Side-chain preferences of a minibinder against the DNA mismatch repair protein Vsr

The surface of bacterial Vsr covered by the binder had two distinct parts. One was a patch of small, mostly nonpolar side chains around a helix near the amino terminus, bordered by an arginine. The other was an aromatic cluster of phenylalanine and tryptophan side chains beside a loop. A helical minibinder of 93 residues spanned both.

Target sequence: MSRQNSRDTAPEVAVRRLLYATGLRYRVNVPVPGMPRRTIDIVFPKAKIAVFLDGCFWHGCPEHATQPKANAEWWRAKLDKNIARDQETTEHLREAGWMVLRYWEHEVPAAVAEDVRSTILRQRSGK

Starting binder sequence: SEERRRRREYRRKMREVRDEAIEEIRKIGEKYGLDPELLDIQIREMRRFHREFLEMLEEVNENLFEDFYEQFKDAAKGHVKLFEKLVKSLAEQ

The predicted pose of the binder on its target:
Amino acid sequence: MSRQNSRDTAPEVAVRRLLYATGLRYRVNVPVPGMPRRTIDIVFPKAKIAVFLDGCFWHGCPEHATQPKANAEWWRAKLDKNIARDQETTEHLREAGWMVLRYWEHEVPAAVAEDVRSTILRQRSGK
Amino acid sequence: SEERRRRREYRRKMREVRDEAIEEIRKIGEKYGLDPELLDIQIREMRRFHREFLEMLEEVNENLFEDFYEQFKDAAKGHVKLFEKLVKSLAEQ
């Protein structure tokens, strides 16, 4: 079993525990194919579904990411870099045939888990 | 130098904010009977969050120290609020 990543967050673990109860198999913290320094938080390999849980402060969350009180170029550069990196990763995976699901960590874990579950079930039904 | 002295003071103030946030995180976990693993993960997140801001502080001009500190303080409070929301959600299940 892969070890828990030191970057795991409480929302991520909460979602994973709920998904575990569904009986579905998944892997965690899997390197992105073709971008080995980037990782996918939750992977359903058979379904080719990649799930990301994005932290609210550094990934551009509309509710929580803004409010620089200083005109710090470093702040903007860091946010822009992370947003661009997230977009690049999503595009790369989709071009390789993966379905990519992204959620904010502020979202309710039960709602996230149910959306992931229903997505998998729709795919198993042929859409 | 005076800049070096002021930078040390802001590092101390940021540690105090981190410690206060961790205390609040522990109180929230106790209040709702949160699983110790999730509590430990959240405390580790707050320490990592603080470390990220300390690294940024080393690149911040002295005239922006107070604004930077206030931004860290607001963000740390936001972290605690989001954690409490998560914990309440889990307890209501």

In the starting model, binder Leu38 and Ile41 from the second helix, with Leu86 and Leu90 from the third, covered the patch around target Ala10, Val13 and Ala14. Binder Asp35 and Glu37 formed salt bridges with target Arg17, while binder Phe49, Phe53 and Met56 met target Phe57, Trp58, Trp74 and Trp75. At each step a script made substitutions in the incumbent, the best binder so far. All structures and binding effects described here were computed, and would need to be confirmed by experiment.

The first step combined F53Y, F68R and L86E, and predicted affinity fell sharply relative to the starting design. No reliable pose emerged, so any explanation rested on the former contacts. Binder Leu86 had lain against target Ala10, Pro11 and Pro109, where burying a carboxylate would probably be costly. Binder Phe53 had packed on target Trp58 and Trp75, and binder Phe68 had grazed the latter, so the aromatic cluster also faced more polar partners.

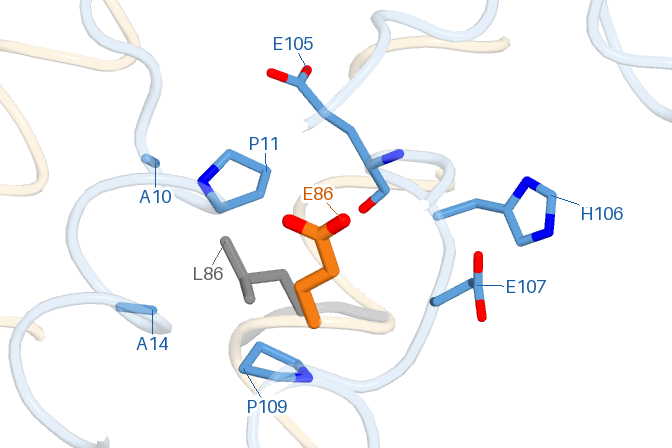
L86E laid onto the earlier pose, with the old side chain gray, the new one orange and target residues, including Ala10, Pro11 and Pro109, blue. The close-ups each come from a single predicted structure, whose polar contacts are dashed; only those that persist from model to model count as bonds in the text.

The next set, Q42A, D67E and G78T, merited a look because it improved predicted binding. In the binder's third helix, Gly78 had scarcely reached target Phe57, whereas threonine packed against the ring. Binder Glu67 brushed target Lys69 as well as Ala70, and binder position 42 remained marginal. Elsewhere, binder Ile41 and Arg48 gained contacts with target Asp8, although binder Gln71 left target Trp75 and binder Glu45 approached the like charge of target Glu105. The new packing was a plausible but unisolated cause, and this variant became the incumbent.

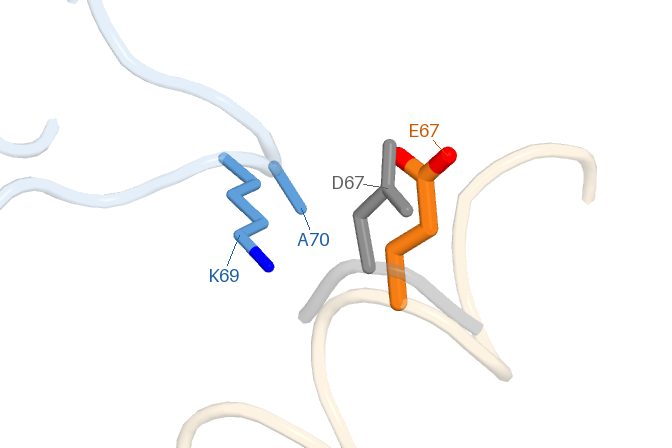
D67E beside target Lys69 and Ala70.

The variant carrying R44Q, A75Q and L86M was predicted to bind about as tightly as the incumbent and was not retained. Binder position 44 lost its hydrogen bond to target Gln4, while binder Gln75 rested on target Phe57, which alanine had only skimmed. These effects may have cancelled. Binder Met86 kept the leucine's contacts, as suited a flexible nonpolar side chain of similar size.

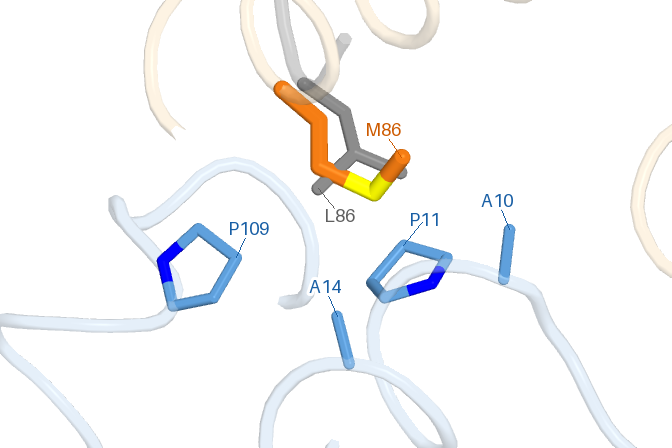
L86M among target Ala10, Pro11, Ala14 and Pro109.

In the presence of I41M and L82A, modelled binding appeared greatly diminished, and the binder could not be placed with confidence. Binder Ile41 had contacted target Gln4, Asp8, Thr9, Ala10 and Val13, and binder Leu82 had rested on target His64. A longer side chain may have fitted the first site poorly, or alanine may have left a gap at the second.

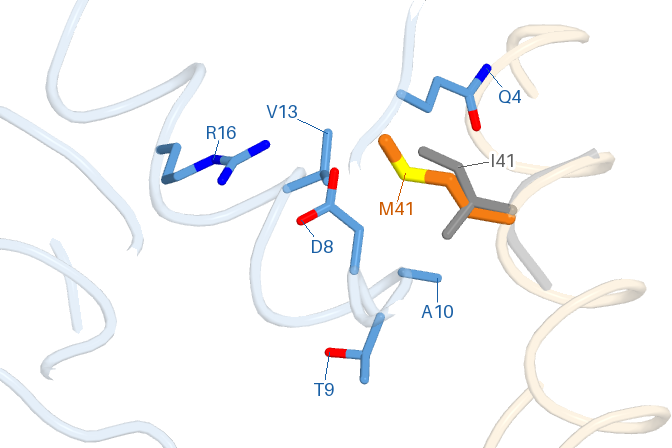
I41M laid onto the earlier pose, near target Gln4, Asp8, Thr9, Ala10 and Val13.

The E52K and E59N variant was computed to engage the target about as strongly as the incumbent did, and was set aside. Binder Glu52 had hydrogen-bonded to target Trp58, and lysine packed on that ring instead. Binder position 59 gave up only faint contact with target Asn71 and Trp74. Neither negative charge on the second helix therefore seemed essential.

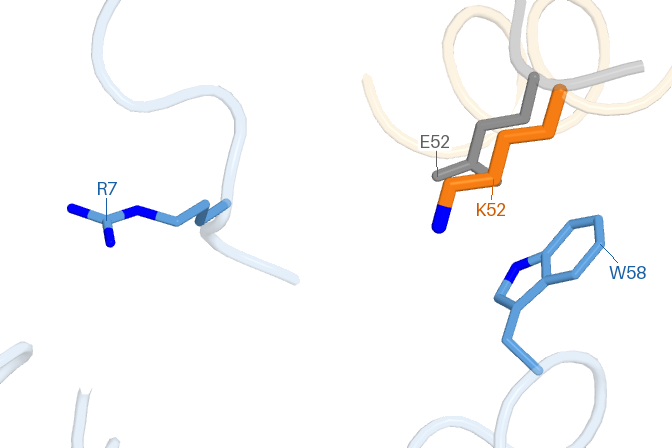
E52K with target Arg7 and Trp58.

For the L38T, I41V and L82N variant, predicted affinity fell. Binder Leu38 had packed on target Val13 and Arg17, whereas threonine offered only a hydrogen bond to the arginine. Binder Val41 no longer reached target Gln4 or Ala10, and binder Asn82 hardly met target His64. The new polar bond apparently did not repay the lost packing.

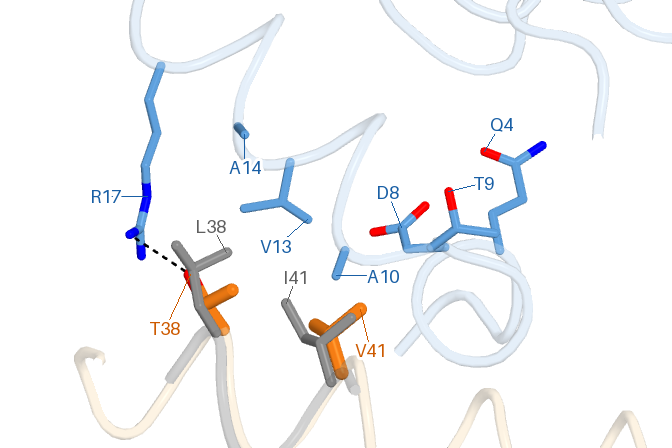
I41V and L38T facing target Asp8, Thr9, Ala10, Val13 and Arg17.

The combination of E59L, N61Q and L86I merited a look because it impaired predicted binding. Binder Leu59 remained peripheral, and position 61, in a binder loop, had no lasting contact before or after. Binder Ile86 kept target Pro109 but lost Ala10 and Pro11. Since methionine had preserved those contacts, branching close to the backbone may have been the difficulty.

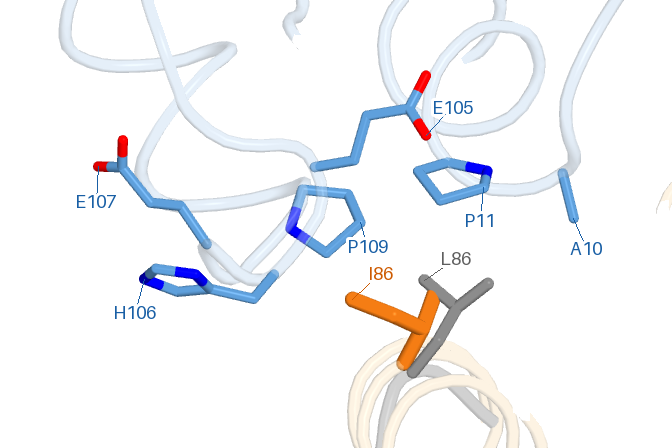
L86I near target Ala10, Pro11 and Pro109.

With I41V, E45Q and Q93A, the binder was expected to hold the target about as tightly as the incumbent, which stayed in place. Binder Val41 again had a shorter reach, and the terminal Ala93 shed only glancing contacts. Binder Gln45 kept the hydrogen bond to the backbone of target Ala10 without placing a like charge near target Glu105. Either valine cost little or this relief offset it, which cast more suspicion on L38T and L82N in the sixth step.

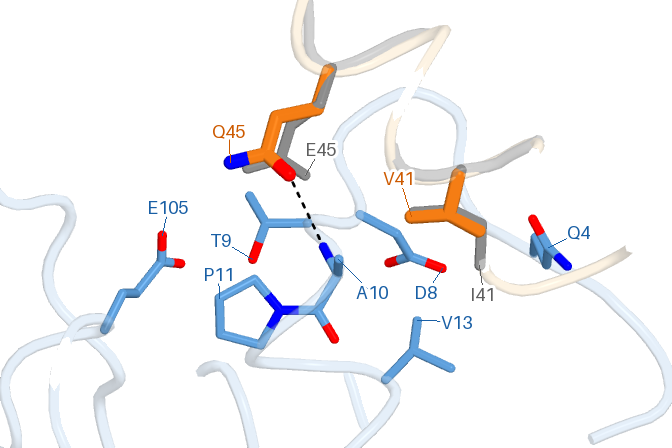
I41V and E45Q with target Thr9, Ala10, Val13 and Glu105.

When D40R, L82A and L86N were present, computed binding appeared much weaker, and no dependable pose was found. Binder Asp40 had only grazed target Gln4, but the two leucines had held the third helix against target His64, Ala10, Pro11 and Pro109. Their loss seemed the likelier cause, consistent with the earlier variants bearing L82A or L86E.

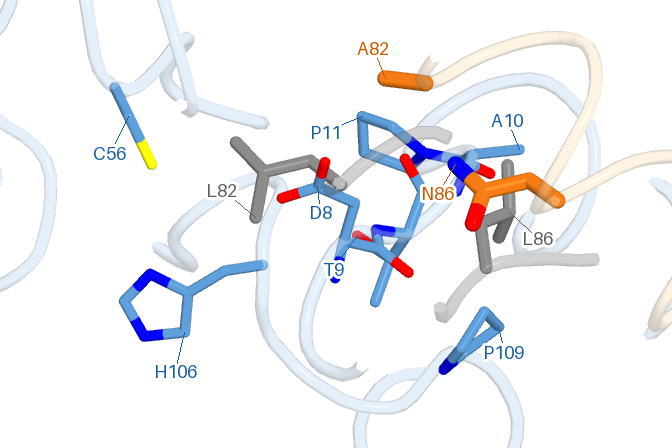
L86N and L82A laid onto the earlier pose, near target Ala10, Pro11, Cys56, His106 and Pro109.

The L38Y and L90N variant was predicted to engage the target far less strongly than the incumbent did, and its placement was uncertain. Binder Leu38 had fitted against target Val13 and Arg17, and binder Leu90 against target Ala14 and Pro109. Tyrosine may have been too bulky for the former site, or asparagine too polar for the latter.

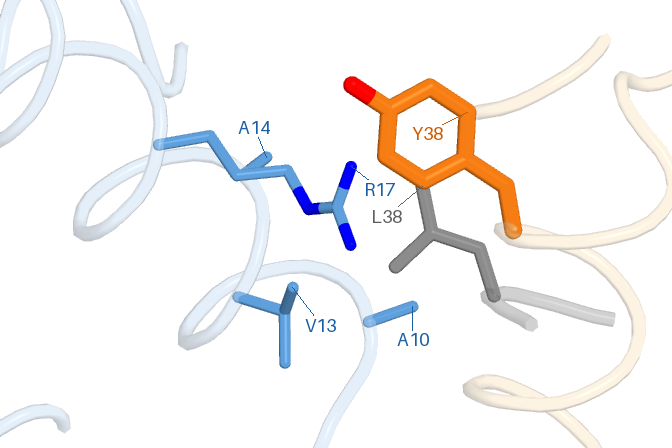
L38Y laid onto the earlier pose, beside target Ala10, Val13, Ala14 and Arg17.

With F53L and L82F, modelled affinity dropped below that of the incumbent. Binder Leu53 still packed on target Trp58 and Trp75, but binder Phe82 lost target His64 and found no stable partner. Binder Thr78 also parted from target Phe57, and binder Gln71 from target Pro68. Taken with the alanine and asparagine variants, this suggested that position 82 depended on leucine's shape as well as its hydrophobicity.

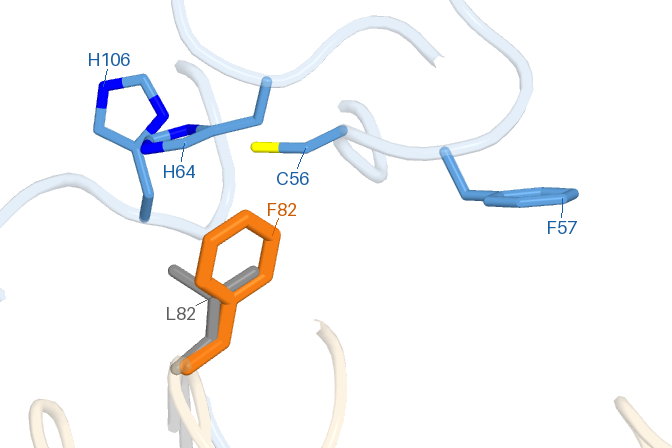
L82F with target Cys56, Phe57, His64 and His106.

The pair D40G and T78W merited a look because it left predicted binding essentially unmoved. Binder Trp78 lay on target Phe57 as threonine had, and binder Gly40 lost only a faint touch on target Gln4. Neither the larger ring nor a salt bridge gained between binder Asp74 and target Lys69 brought a net benefit, possibly because glycine weakened the second helix. The incumbent was kept.

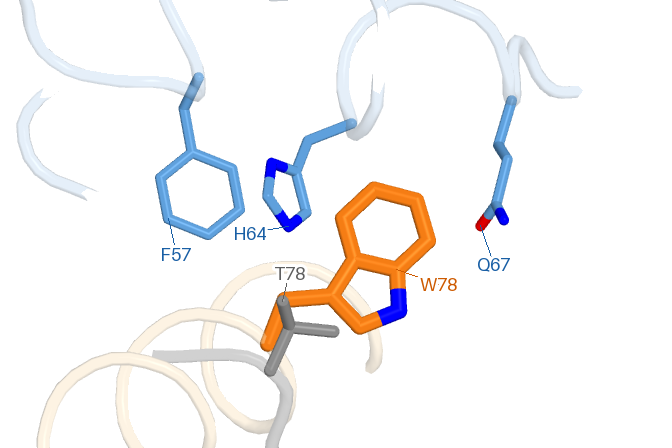
T78W beside target Phe57, His64 and Gln67.

The variant bearing F49T and L64M was computed to bind less tightly than the incumbent. Binder Met64 settled on target Asn71 and Trp74, where leucine had made little contact, but binder Thr49 lost the phenylalanine's packing on target Phe57. Binder Thr78 also left that ring, and binder Glu52 lost its hydrogen bond to target Trp58. The gains, which included binder Phe53 reaching target Phe57, seemingly could not compensate.

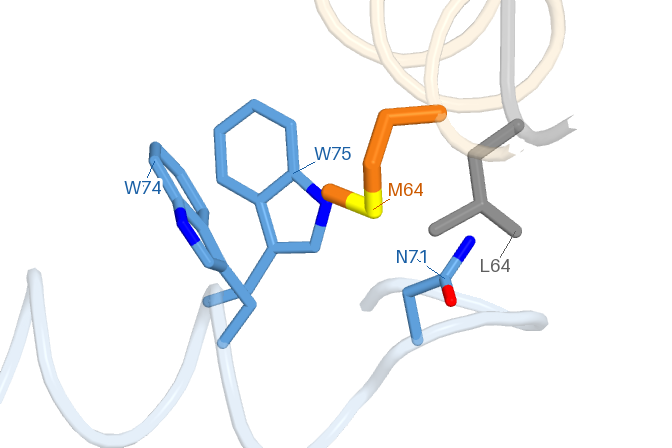
L64M near target Asn71, Trp74 and Trp75, with the old binder laid onto the new pose.

In the presence of E67D and H79Q, predicted binding appeared unaffected, and neither was carried forward. Binder Asp67 kept a light touch on target Ala70 but not Lys69, while binder Gln79 packed on target Phe57, which histidine had merely brushed. Unless that contact masked a loss, the reversion implied that D67E had contributed little in the second step.

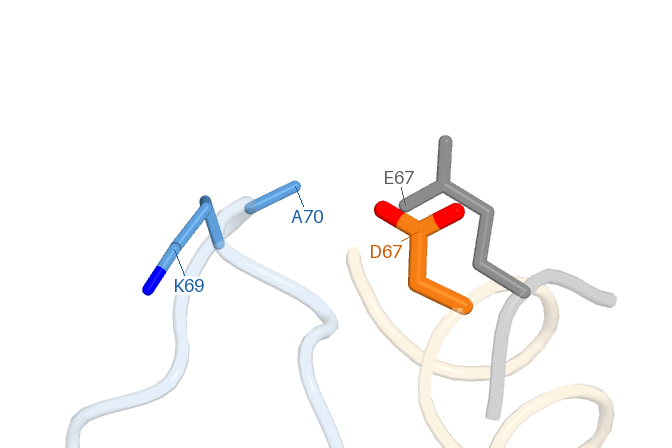
E67D beside target Lys69 and Ala70.

The L38I and F53A variant engaged the target less strongly in the predictions than the incumbent did. Binder Ile38 kept target Arg17 but exchanged Val13 for Ala10. Binder Ala53 reached neither target Trp58 nor Trp75. Although binder Phe49 and Leu64 found new contacts in the aromatic cluster, these probably did not make up for the missing ring and the altered fit at position 38.

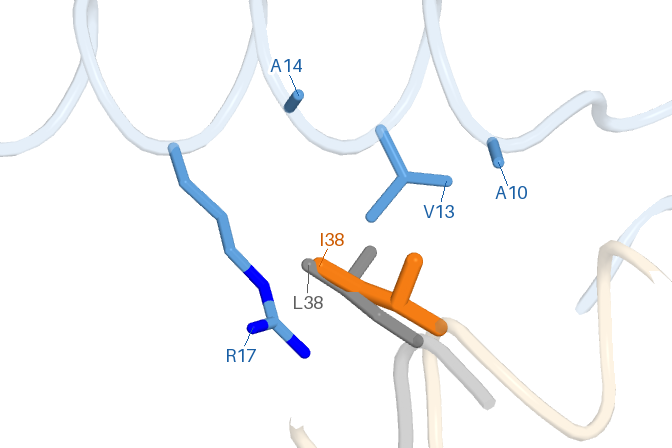
L38I among target Ala10, Val13, Ala14 and Arg17.

For the Q71F and T78S variant, predicted affinity rose relative to the incumbent. Binder Gln71, in the third helix, had rested on target Pro68 and Ala70. Phenylalanine contacted target Thr66, Gln67 and Pro68 in the loop together with Phe57, Trp74 and Trp75 in the cluster. Nearby, binder Phe53 shifted from target Trp75 to Phe57, and binder Phe49 gained target Trp58. Because binder Ser78 left target Phe57 and only skimmed Thr66, the new ring was the likelier source of the gain, although it was not tested alone. Both substitutions were kept.

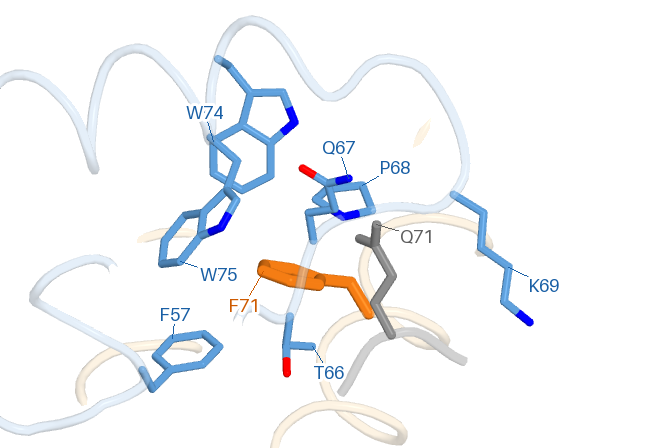
Q71F among target Phe57, Thr66, Gln67, Pro68, Trp74 and Trp75.

This last variant was the best design overall and was predicted to bind better than the start, from which it differed by Q42A, D67E, Q71F and G78S.

Final binder sequence: SEERRRRREYRRKMREVRDEAIEEIRKIGEKYGLDPELLDIAIREMRRFHREFLEMLEEVNENLFEEFYEFFKDAAKSHVKLFEKLVKSLAEQ

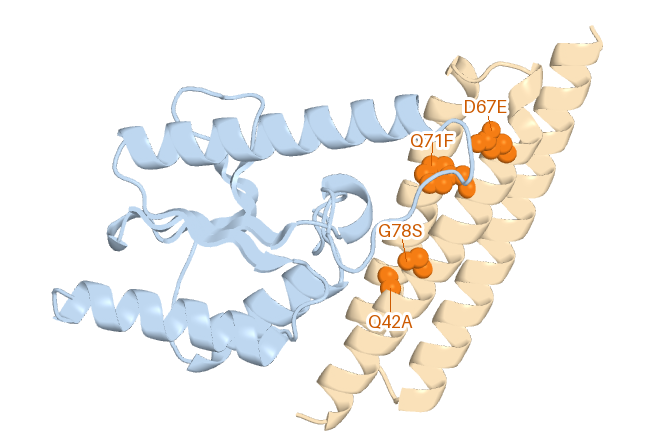
The whole final complex, with the target pale blue, the binder pale orange and side chains that differ from the start as orange spheres.

Because substitutions always came in groups, the preferences of single positions remained inferences. Over the target's aromatic cluster, the predictions favored phenylalanine at binder positions 49, 53 and 71, supported by Met56. Over the patch around target Ala10, they favored well-fitted aliphatic side chains on the binder: leucine at 38 and 90, isoleucine or perhaps valine at 41, and leucine or methionine at 86. Binder position 82, against target Cys56 and His64, did best as leucine. Polar contacts bordered this core, with binder Asp35 and Glu37 paired to target Arg17, and binder Arg44, Glu45 and Arg48 hydrogen-bonded to the target's amino-terminal segment.

Binder positions 52, 67 and 78 accepted some variety. The changes to avoid, by these predictions, were polar or small replacements for the interface leucines, aromatic rings at 38 or 82, isoleucine at 38 or 86, and loss of the phenylalanine at 49 or 53.